# A nanobody against a DUF7674 domain from Cytophagales

A glutamate stands on a loop beside a helical surface rich in leucine, putting a negative charge at the edge of an otherwise greasy site. It belongs to our target, a DUF7674 domain-containing protein from Cytophagales. Nothing here has been assayed: the structures and every effect on binding are computed.

Target: MDSKILKTLKEWLPDLIATDSTKSEYEHLKHLAEYCRYPFVKEDQAKAEQIFKIISLLYASGTLHDRNAIENEFLSVLAMDEAPSSLKMHLKAFPEKLKAAYLKTILEN

Starting nanobody: DVQLQASGGGSVQAGGSLRLSCVASQNISNMTRLGWYRQVPGSQRERVALIVVENIVYAGSVEGRFTISRDNAKNSIYLQMNNLKPEDSAVYYCRAKNEDSYWGQGTQVTVSS

A model of the two together, with the target as the first chain:
């Protein structure tokens, strides 16, 4: 049975995450972060923004488990020496709670 | 190449204040990450306070006591350090980063009980 995160990702991002995927929610969160980083984010900024909206919703409505998964698997990848242009895009796109978590992750890297 | 010169360190009693300054040799308005780090001998350099684009974040151990700021007209970064504790004693380094990273030479802060 899929977790809330995995069910949501399969429903809203079917072009990136197959409904029959056997990969964990953690593996998928890591891969989604790579789409939102340089250089891949330059190829499709609209897709990255779609991912941000879904991650932001999951972070806001999620349990402590969901927030920890997003922080540890999505934000940690996103924060690794991010290019200036995509860093600015991330900080502009994120709502306050997700932005605060992102900044703390950047501090700790 | 950007050169950073840190100053303002010294010795103070616990509860005291110091203001660190870091002057850059070139314009820093395009830097996306500006910050202060500190290091005690034998340990890794730890992050104290950052300005990330227009957003400020502090290490939990200094939040509420330290204030980072910038003055682009003076090519300068500051750290106002209030209510200092002995565990704040360290060499403080400023950093400016865009694609490349530039470090100041450090300034010693010593807080005695």

Numbering runs sequentially along each chain rather than by an antibody scheme. The glutamate is the target's Glu82, and the nearby helices present Pro84, Leu87, Lys88, Leu91, Lys99, Leu103, Lys104, Ile106 and Leu107. The nanobody lays CDR2 across the leucines, with CDR1 and CDR3 near Pro84 and framework Arg47 by Leu107. All substitutions are in the nanobody, and the starting design is the current lead until a mutant displaces it.

## 1. Asn55→Met, Ala59→Thr

Modelled with the target, the Asn55→Met, Ala59→Thr mutant seems a far weaker binder. In the lead, these CDR2 residues respectively rest against the target's Leu103 and graze its Leu107. The mutant has no reliable placement, so we cannot inspect its contacts. Both side chains grow, and crowding is one possible cause.

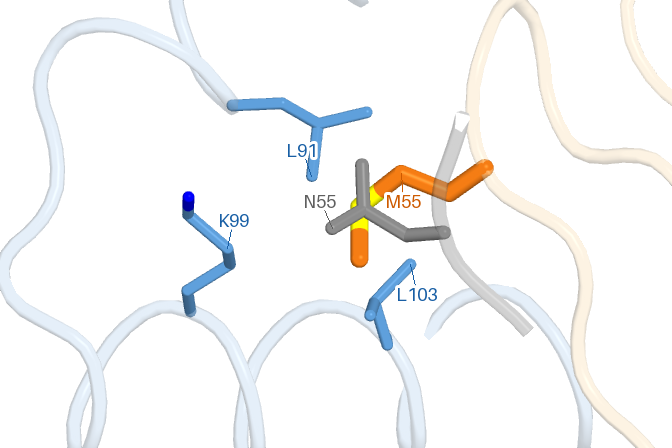
Asn55→Met near the target's Leu91, Lys99 and Leu103, with the old side chain gray, the new one orange and target residues blue. Each close-up shows one of several predicted models, with close polar atoms joined by dashes; the text goes by what most predictions agree on, which may be fewer bonds.

## 2. Val53→Ile, Asn98→Val

For Val53→Ile with Asn98→Val, predicted binding is about steady. Isoleucine meets the target's Leu87, Lys88 and Leu91 just as valine does, suggesting room for another carbon. In CDR3, Val98 only brushes the target's Pro84, and Glu99 leaves it. Arg33 also loses the target's Leu87 and its salt bridge to Asp81, at little net cost. The lead stays.

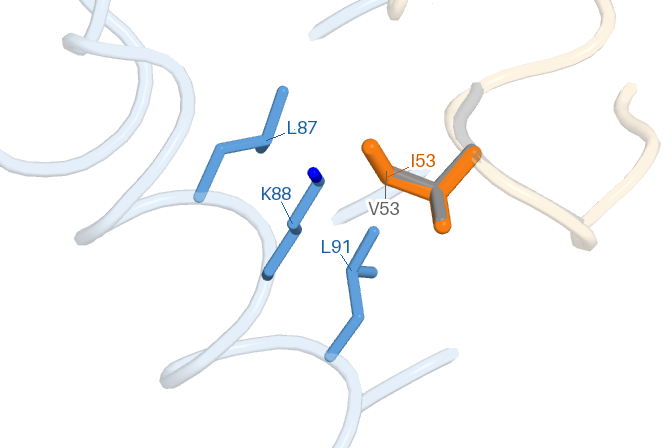
Val53→Ile beside the target's Leu87, Lys88 and Leu91.

## 3. Val57→Ile, Tyr58→Asn

If Val57→Ile and Tyr58→Asn are introduced, binding is expected to weaken sharply. In the lead, Val57 nestles among the target's Leu103, Lys104 and Leu107, while the backbone of Tyr58 hydrogen-bonds to Lys104. The mutant cannot be placed with confidence, and either substitution could be responsible.

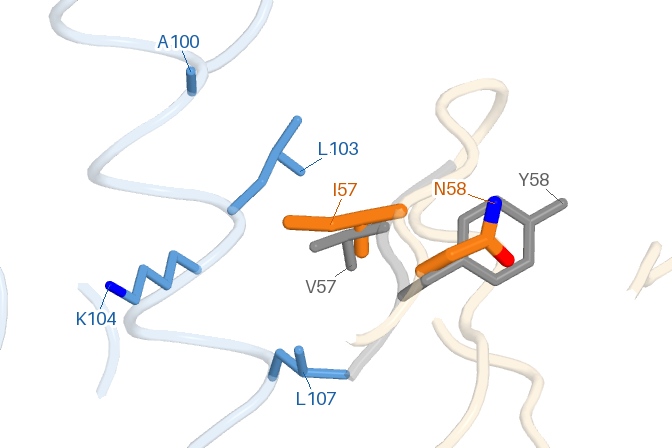
Val57→Ile and Tyr58→Asn with the target's Ala100, Leu103, Lys104 and Leu107.

## 4. Arg33→Ile, Glu99→Asp

Against the current lead, Arg33→Ile with Glu99→Asp is predicted to give a better binder. In CDR1, Ile33 gives up the salt bridge to the target's Asp81, keeps Leu87 and adds Glu82. That glutamate now also pairs with the binder's Arg95 and hydrogen-bonds through its backbone to Lys97. Removing the long arginine may let CDR3 approach it. Asp99 and Asn98 largely release the target's Pro84, and Arg47 loses some backbone hydrogen bonds. Both substitutions are carried forward.

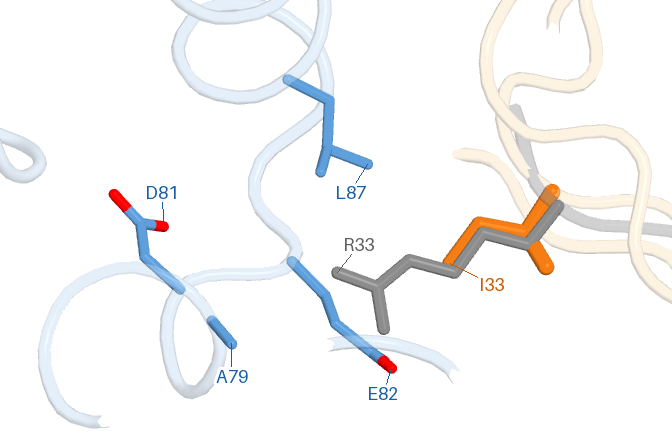
Arg33→Ile among the target's Ala79, Asp81, Glu82 and Leu87.

## 5. Ile33→Val, Leu50→Asn

As a result of Ile33→Val and Leu50→Asn, predicted affinity decreases. The nanobody shifts, moving residue 33 from the target's Glu82 and Leu87 to Leu107, which Asn50 in CDR2 still touches. The binder's Thr32 leaves Pro84 and its Val52 leaves Leu87, although Glu54 gains a salt bridge to the target's Lys88. Less hydrophobic bulk at these two positions plausibly lets the interface slide.

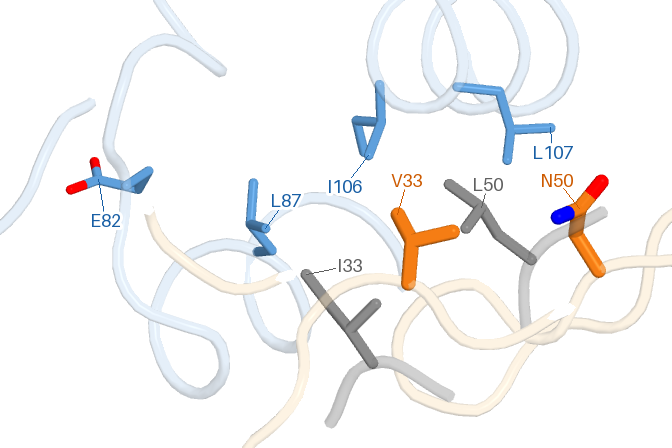
Ile33→Val and Leu50→Asn with the target's Glu82, Leu87, Ile106 and Leu107.

## 6. Asn98→Gly, Asp99→Glu

Looking at Asn98→Gly with Asp99→Glu, the computed verdict on binding is favorable. The restored glutamate, one carbon longer than aspartate, again leans on the target's Pro84. Glycine skims that proline as asparagine does, so any benefit it brings may lie in backbone freedom. This mutant becomes the current lead.

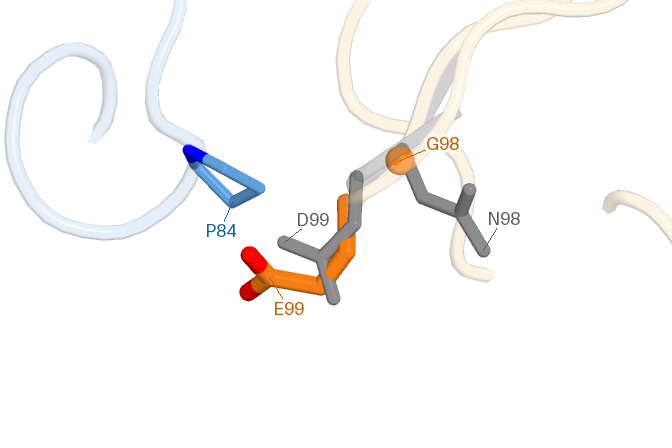
Asn98→Gly and Asp99→Glu beside the target's Pro84.

## 7. Arg95→Pro, Gly98→Pro, Glu99→Asp

The Arg95→Pro, Gly98→Pro, Glu99→Asp mutant seems, in the modelled complex, to bind about as well as the lead. Arg95's salt bridge and Lys97's contacts with the target's Glu82 disappear, Asp99 lets go of Pro84, and Pro98 merely grazes Glu82. Arg47 gains a hydrogen bond to the backbone of the target's Ile106. These CDR3 contacts appear dispensable, but the lead is unchanged.

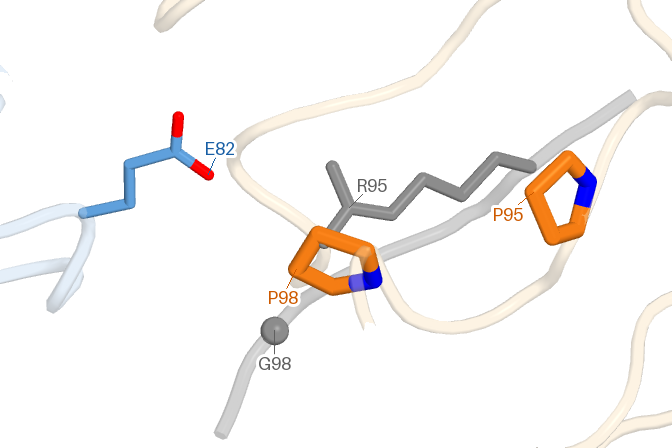
Arg95→Pro and Gly98→Pro near the target's Glu82, with the old binder laid onto the new pose.

## 8. Lys97→Arg, Gly98→Val

For Lys97→Arg with Gly98→Val, predicted binding is much lower. Arg97 keeps lysine's contacts with the target's Glu82 and adds a salt bridge, while Arg95 and Ile33 lose their hold on that residue. Val98 lightly touches the target's Glu82 and Pro84. One salt bridge replaces another, and the contacts do not explain so large a drop.

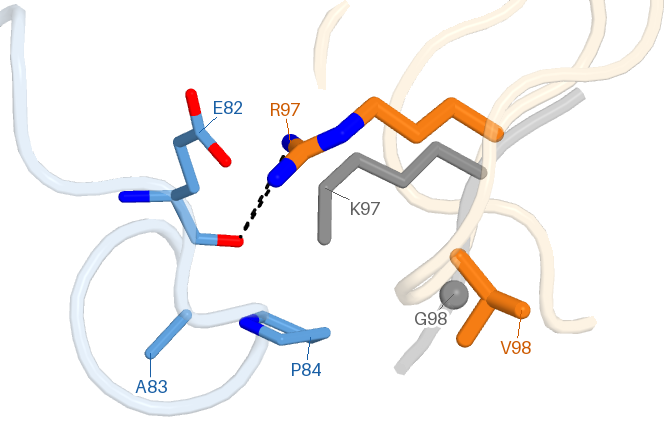
Lys97→Arg and Gly98→Val with the target's Glu82, Ala83 and Pro84.

## 9. Val53→Tyr, Val57→Gln

With Val53→Tyr and Val57→Gln introduced, binding is expected to fall steeply, and no dependable complex emerges. In the lead, Val53 covers the target's Leu87 and Leu91, and Val57 its Leu103 and Leu107. A ring may be too large for the first spot, and an amide too polar for the second.

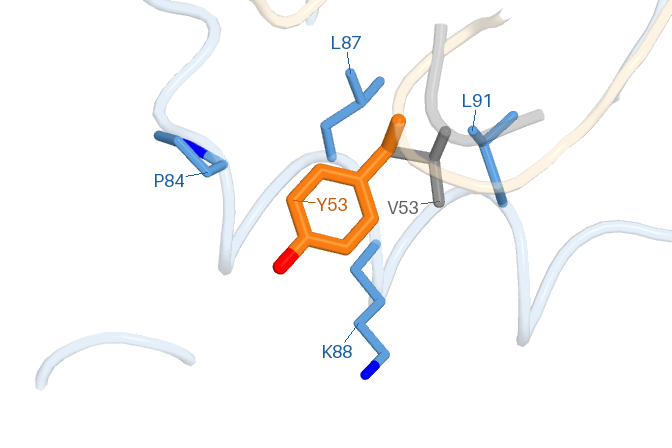
Val53→Tyr with the target's Pro84, Leu87, Lys88 and Leu91.

## 10. Val52→Tyr, Val57→Glu

Against the current lead, Val52→Tyr with Val57→Glu is predicted to leave a far poorer binder, whose position is uncertain. Val52 sits centrally, between the target's Leu87, Leu91 and Leu103, where tyrosine probably lacks room. Glu57 might reach the target's Lys104, but would also bring a charge against leucines.

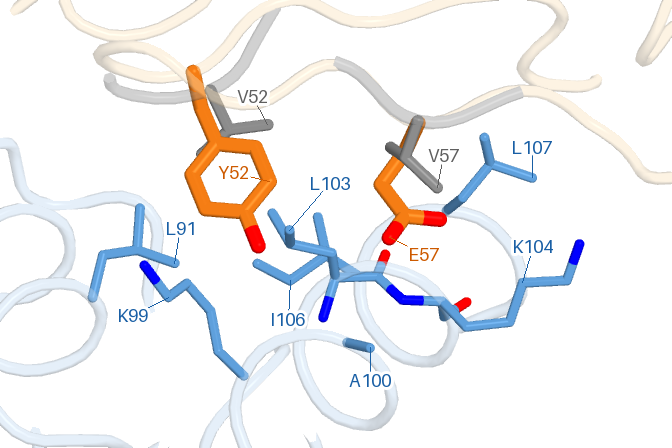
Val52→Tyr and Val57→Glu, laid onto the earlier design's pose, with the target's Leu91, Lys99, Ala100, Leu103, Lys104, Ile106 and Leu107.

## 11. Val57→Ser, Gly98→Arg

As a result of Val57→Ser and Gly98→Arg, computed affinity drops greatly. Serine offers the target's Leu103 and Leu107 little nonpolar surface, and arginine adds bulk where glycine just skims Pro84. Without a trustworthy model of the complex, both explanations remain guesses.

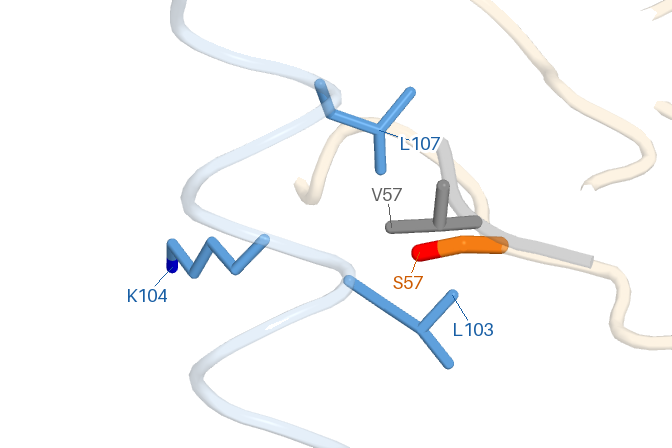
Val57→Ser beside the target's Leu103, Lys104 and Leu107.

## 12. Ile33→Tyr, Leu50→Ser, Gly98→Arg

Looking at Ile33→Tyr, Leu50→Ser and Gly98→Arg, the predicted verdict is strongly unfavorable. The nanobody slides much as in mutant 5. Tyr33 joins Ser50 at the target's Leu107, Val52 leaves Leu87 and Leu91, and Glu54 again pairs with the target's Lys88. Arg98 finds no lasting partner. Both shifted mutants replace Leu50 with a polar residue, suggesting that it sets the register, though both also alter position 33.

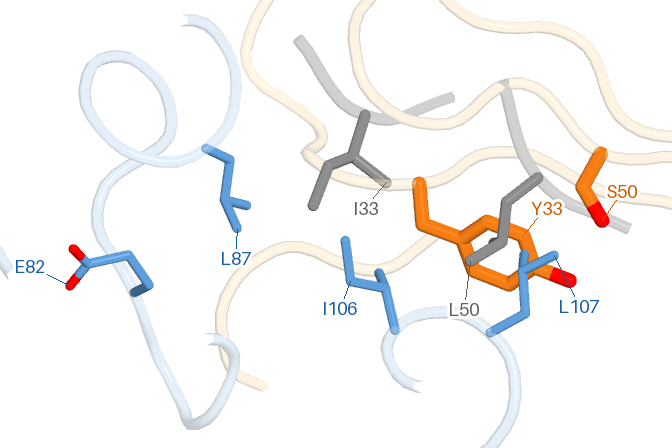
Ile33→Tyr and Leu50→Ser with the target's Glu82, Leu87, Ile106 and Leu107.

## 13. Ile33→Tyr, Asn55→Thr, Tyr58→His

Modelled with the target, the Ile33→Tyr, Asn55→Thr, Tyr58→His mutant seems a much weaker binder and has no well-defined orientation. The replaced residues span the site, meeting the target's Glu82 and Leu87, Leu103, and Lys104 respectively. Tyrosine may fit poorly at 33, but this mutant cannot isolate its effect.

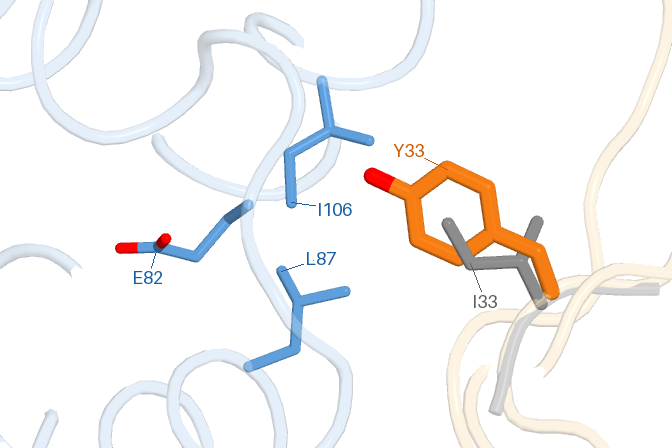
Ile33→Tyr near the target's Glu82, Leu87 and Ile106.

## 14. Ile33→Arg, Asn55→Glu

For Ile33→Arg with Asn55→Glu, predicted binding is far lower. Arg33 keeps the target's Leu87 and hydrogen-bonds to the Glu82 backbone, while Glu55 keeps Leu103 and forms a salt bridge with the target's Lys99. However, Val52 loses Leu91, Val57 loses Lys104, and Arg95 loses Glu82. The new polar contacts apparently fail to compensate for a looser fit.

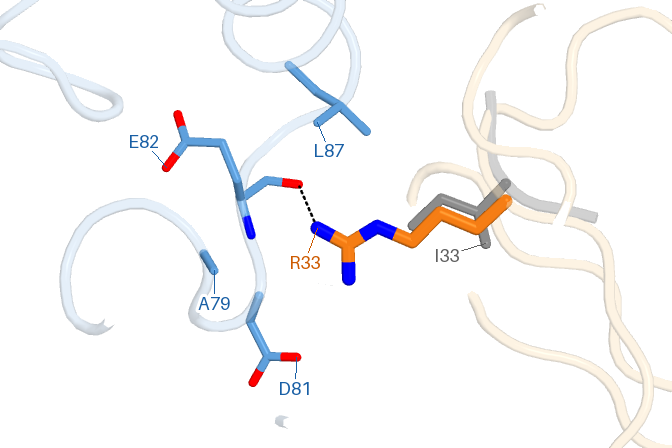
Ile33→Arg among the target's Ala79, Asp81, Glu82 and Leu87.

## 15. Tyr58→Phe, Ala59→Val

If Tyr58→Phe and Ala59→Val are introduced, binding is expected to weaken greatly, with no credible docking. Phenylalanine retains the backbone that bonds to the target's Lys104 in the lead. Ala59 lies just touching the target's Lys104 and Leu107, and, as in mutant 1, a branched replacement may crowd it.

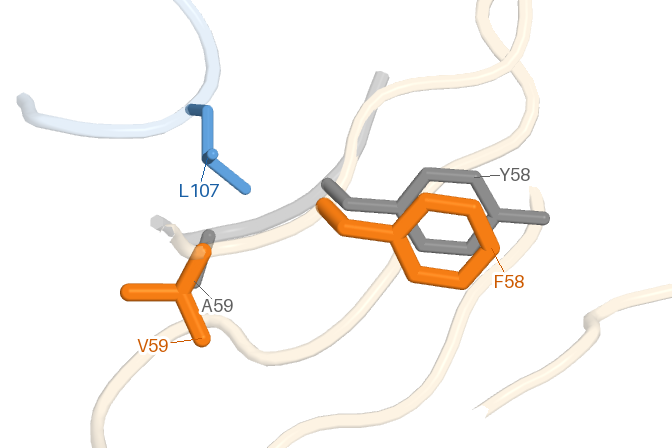
Tyr58→Phe and Ala59→Val beside the target's Leu107.

## 16. Val52→Leu, Val57→Tyr, Tyr58→Leu

Against the current lead, Val52→Leu, Val57→Tyr and Tyr58→Leu are predicted to make a far poorer binder, which cannot be positioned reliably. Both valines, normally seated on the target's leucines, grow while staying largely hydrophobic. Shape may therefore matter as much as greasiness, though Leu58's part is unresolved.

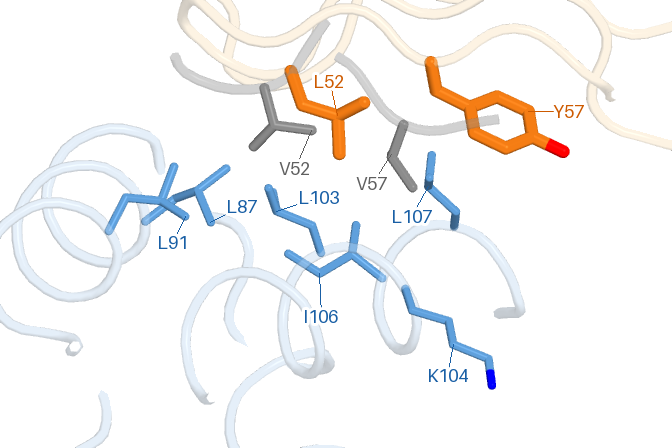
Val52→Leu and Val57→Tyr with the target's Leu87, Leu91, Leu103, Lys104, Ile106 and Leu107.

## 17. Val57→Leu, Tyr58→Phe

As a result of Val57→Leu and Tyr58→Phe, predicted affinity decreases. Leu57 keeps the target's Leu103 and Leu107 but not Lys104, and Phe58 loses the backbone hydrogen bond to that lysine. Further along, Val52 leaves the target's Leu91 and Val53 its Leu87, as though CDR2 were slightly lifted.

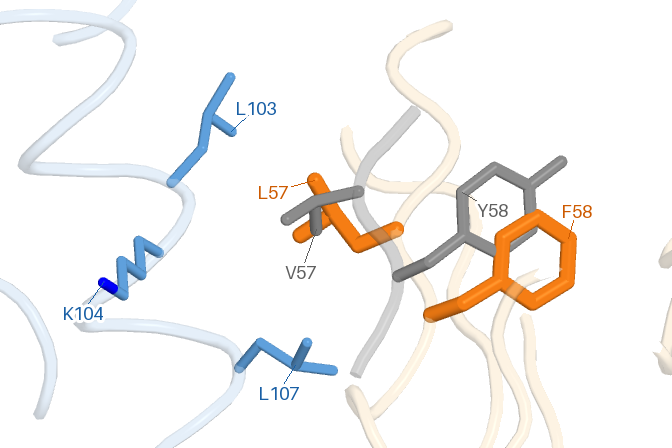
Val57→Leu and Tyr58→Phe with the target's Leu103, Lys104 and Leu107.

## 18. Val53→Thr, Val57→Ala, Tyr58→Thr

Looking at Val53→Thr, Val57→Ala and Tyr58→Thr, the modelled verdict is unfavorable. Thr53, valine's polar counterpart, loses the target's Leu87 and only brushes Lys88 and Leu91. Ala57 retains Leu103 and Leu107, but both it and Thr58 lose the target's Lys104. Smaller side chains seem to cover this surface too thinly.

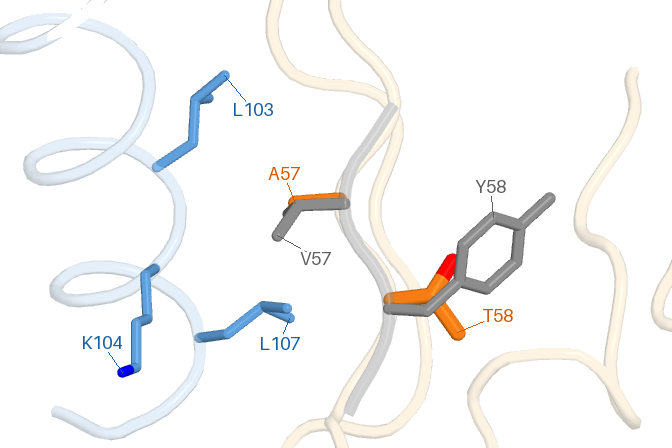
Val57→Ala and Tyr58→Thr with the target's Leu103, Lys104 and Leu107.

## 19. Ile33→Met, Ile56→Pro, Tyr58→Leu

The Ile33→Met, Ile56→Pro, Tyr58→Leu mutant, modelled with the target, seems a stronger binder. Met33 keeps the target's Glu82 and Leu87, and Leu58 preserves the backbone hydrogen bond to Lys104, so that bond needs no aromatic ring. Pro56, like isoleucine, makes no steady contact, but might stiffen CDR2. Arg47 gains a hydrogen bond to the target's Ile106 backbone, while Arg95 loses its salt bridge to Glu82. The contacts do not single out a cause, and all three substitutions are carried forward.

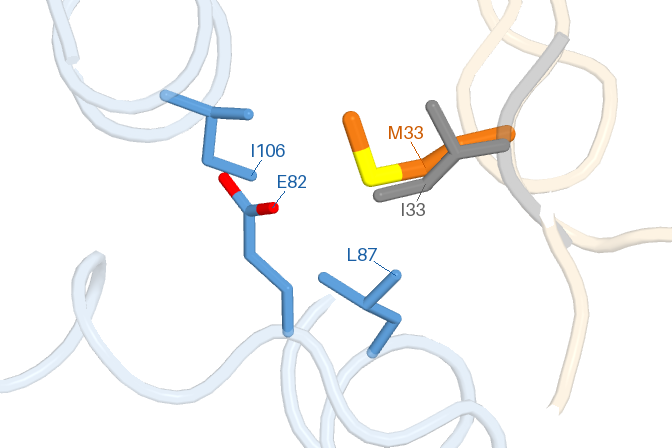
Ile33→Met near the target's Glu82, Leu87 and Ile106.

## The resulting nanobody

Mutant 19 is the best design overall, predicted to bind far better than the start and with a confidently modelled interface. Its net substitutions are Arg33→Met, Ile56→Pro, Tyr58→Leu and Asn98→Gly.

Final nanobody: DVQLQASGGGSVQAGGSLRLSCVASQNISNMTMLGWYRQVPGSQRERVALIVVENPVLAGSVEGRFTISRDNAKNSIYLQMNNLKPEDSAVYYCRAKGEDSYWGQGTQVTVSS

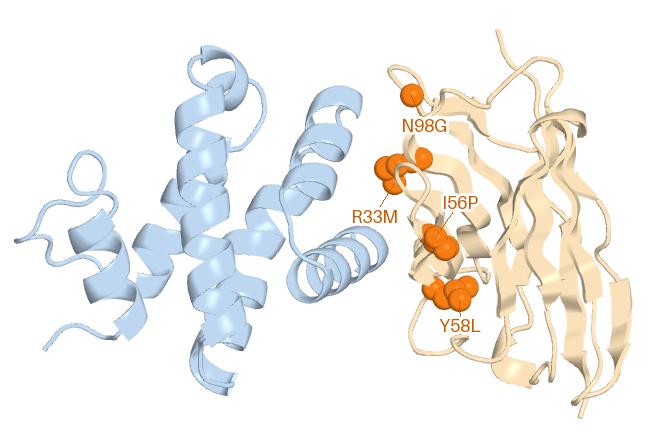
The whole final complex, with the target pale blue, the binder pale orange and side chains that differ from the start as orange spheres.

## What this target wants

Since every mutant combines substitutions, these preferences are inferences. The predictions favor compact hydrophobic side chains in CDR2 against the target's leucines: Val52 at the center, valine or isoleucine at 53, Val57 between Leu103 and Leu107, and Leu50 against Leu107. Every mutant that replaces Val57, Asn55 or Ala59 is predicted to bind worse. Position 58 contributes its backbone hydrogen bond to the target's Lys104, and either tyrosine or leucine can support it.

At position 33, the predictions favor methionine or isoleucine against the target's Glu82 and Leu87. In CDR3, they favor Gly98 with Glu99, which joins Thr32 at the target's Pro84. Charged contacts line the rim, where the final design pairs framework Arg47 with the target's Glu82 and framework Glu63 with its Lys104, but individual salt bridges seem replaceable.

The models argue against aromatic rings at 33, 52, 53 and 57, against polar residues at 50 and 57, and against gaining a salt bridge at the expense of the hydrophobic fit.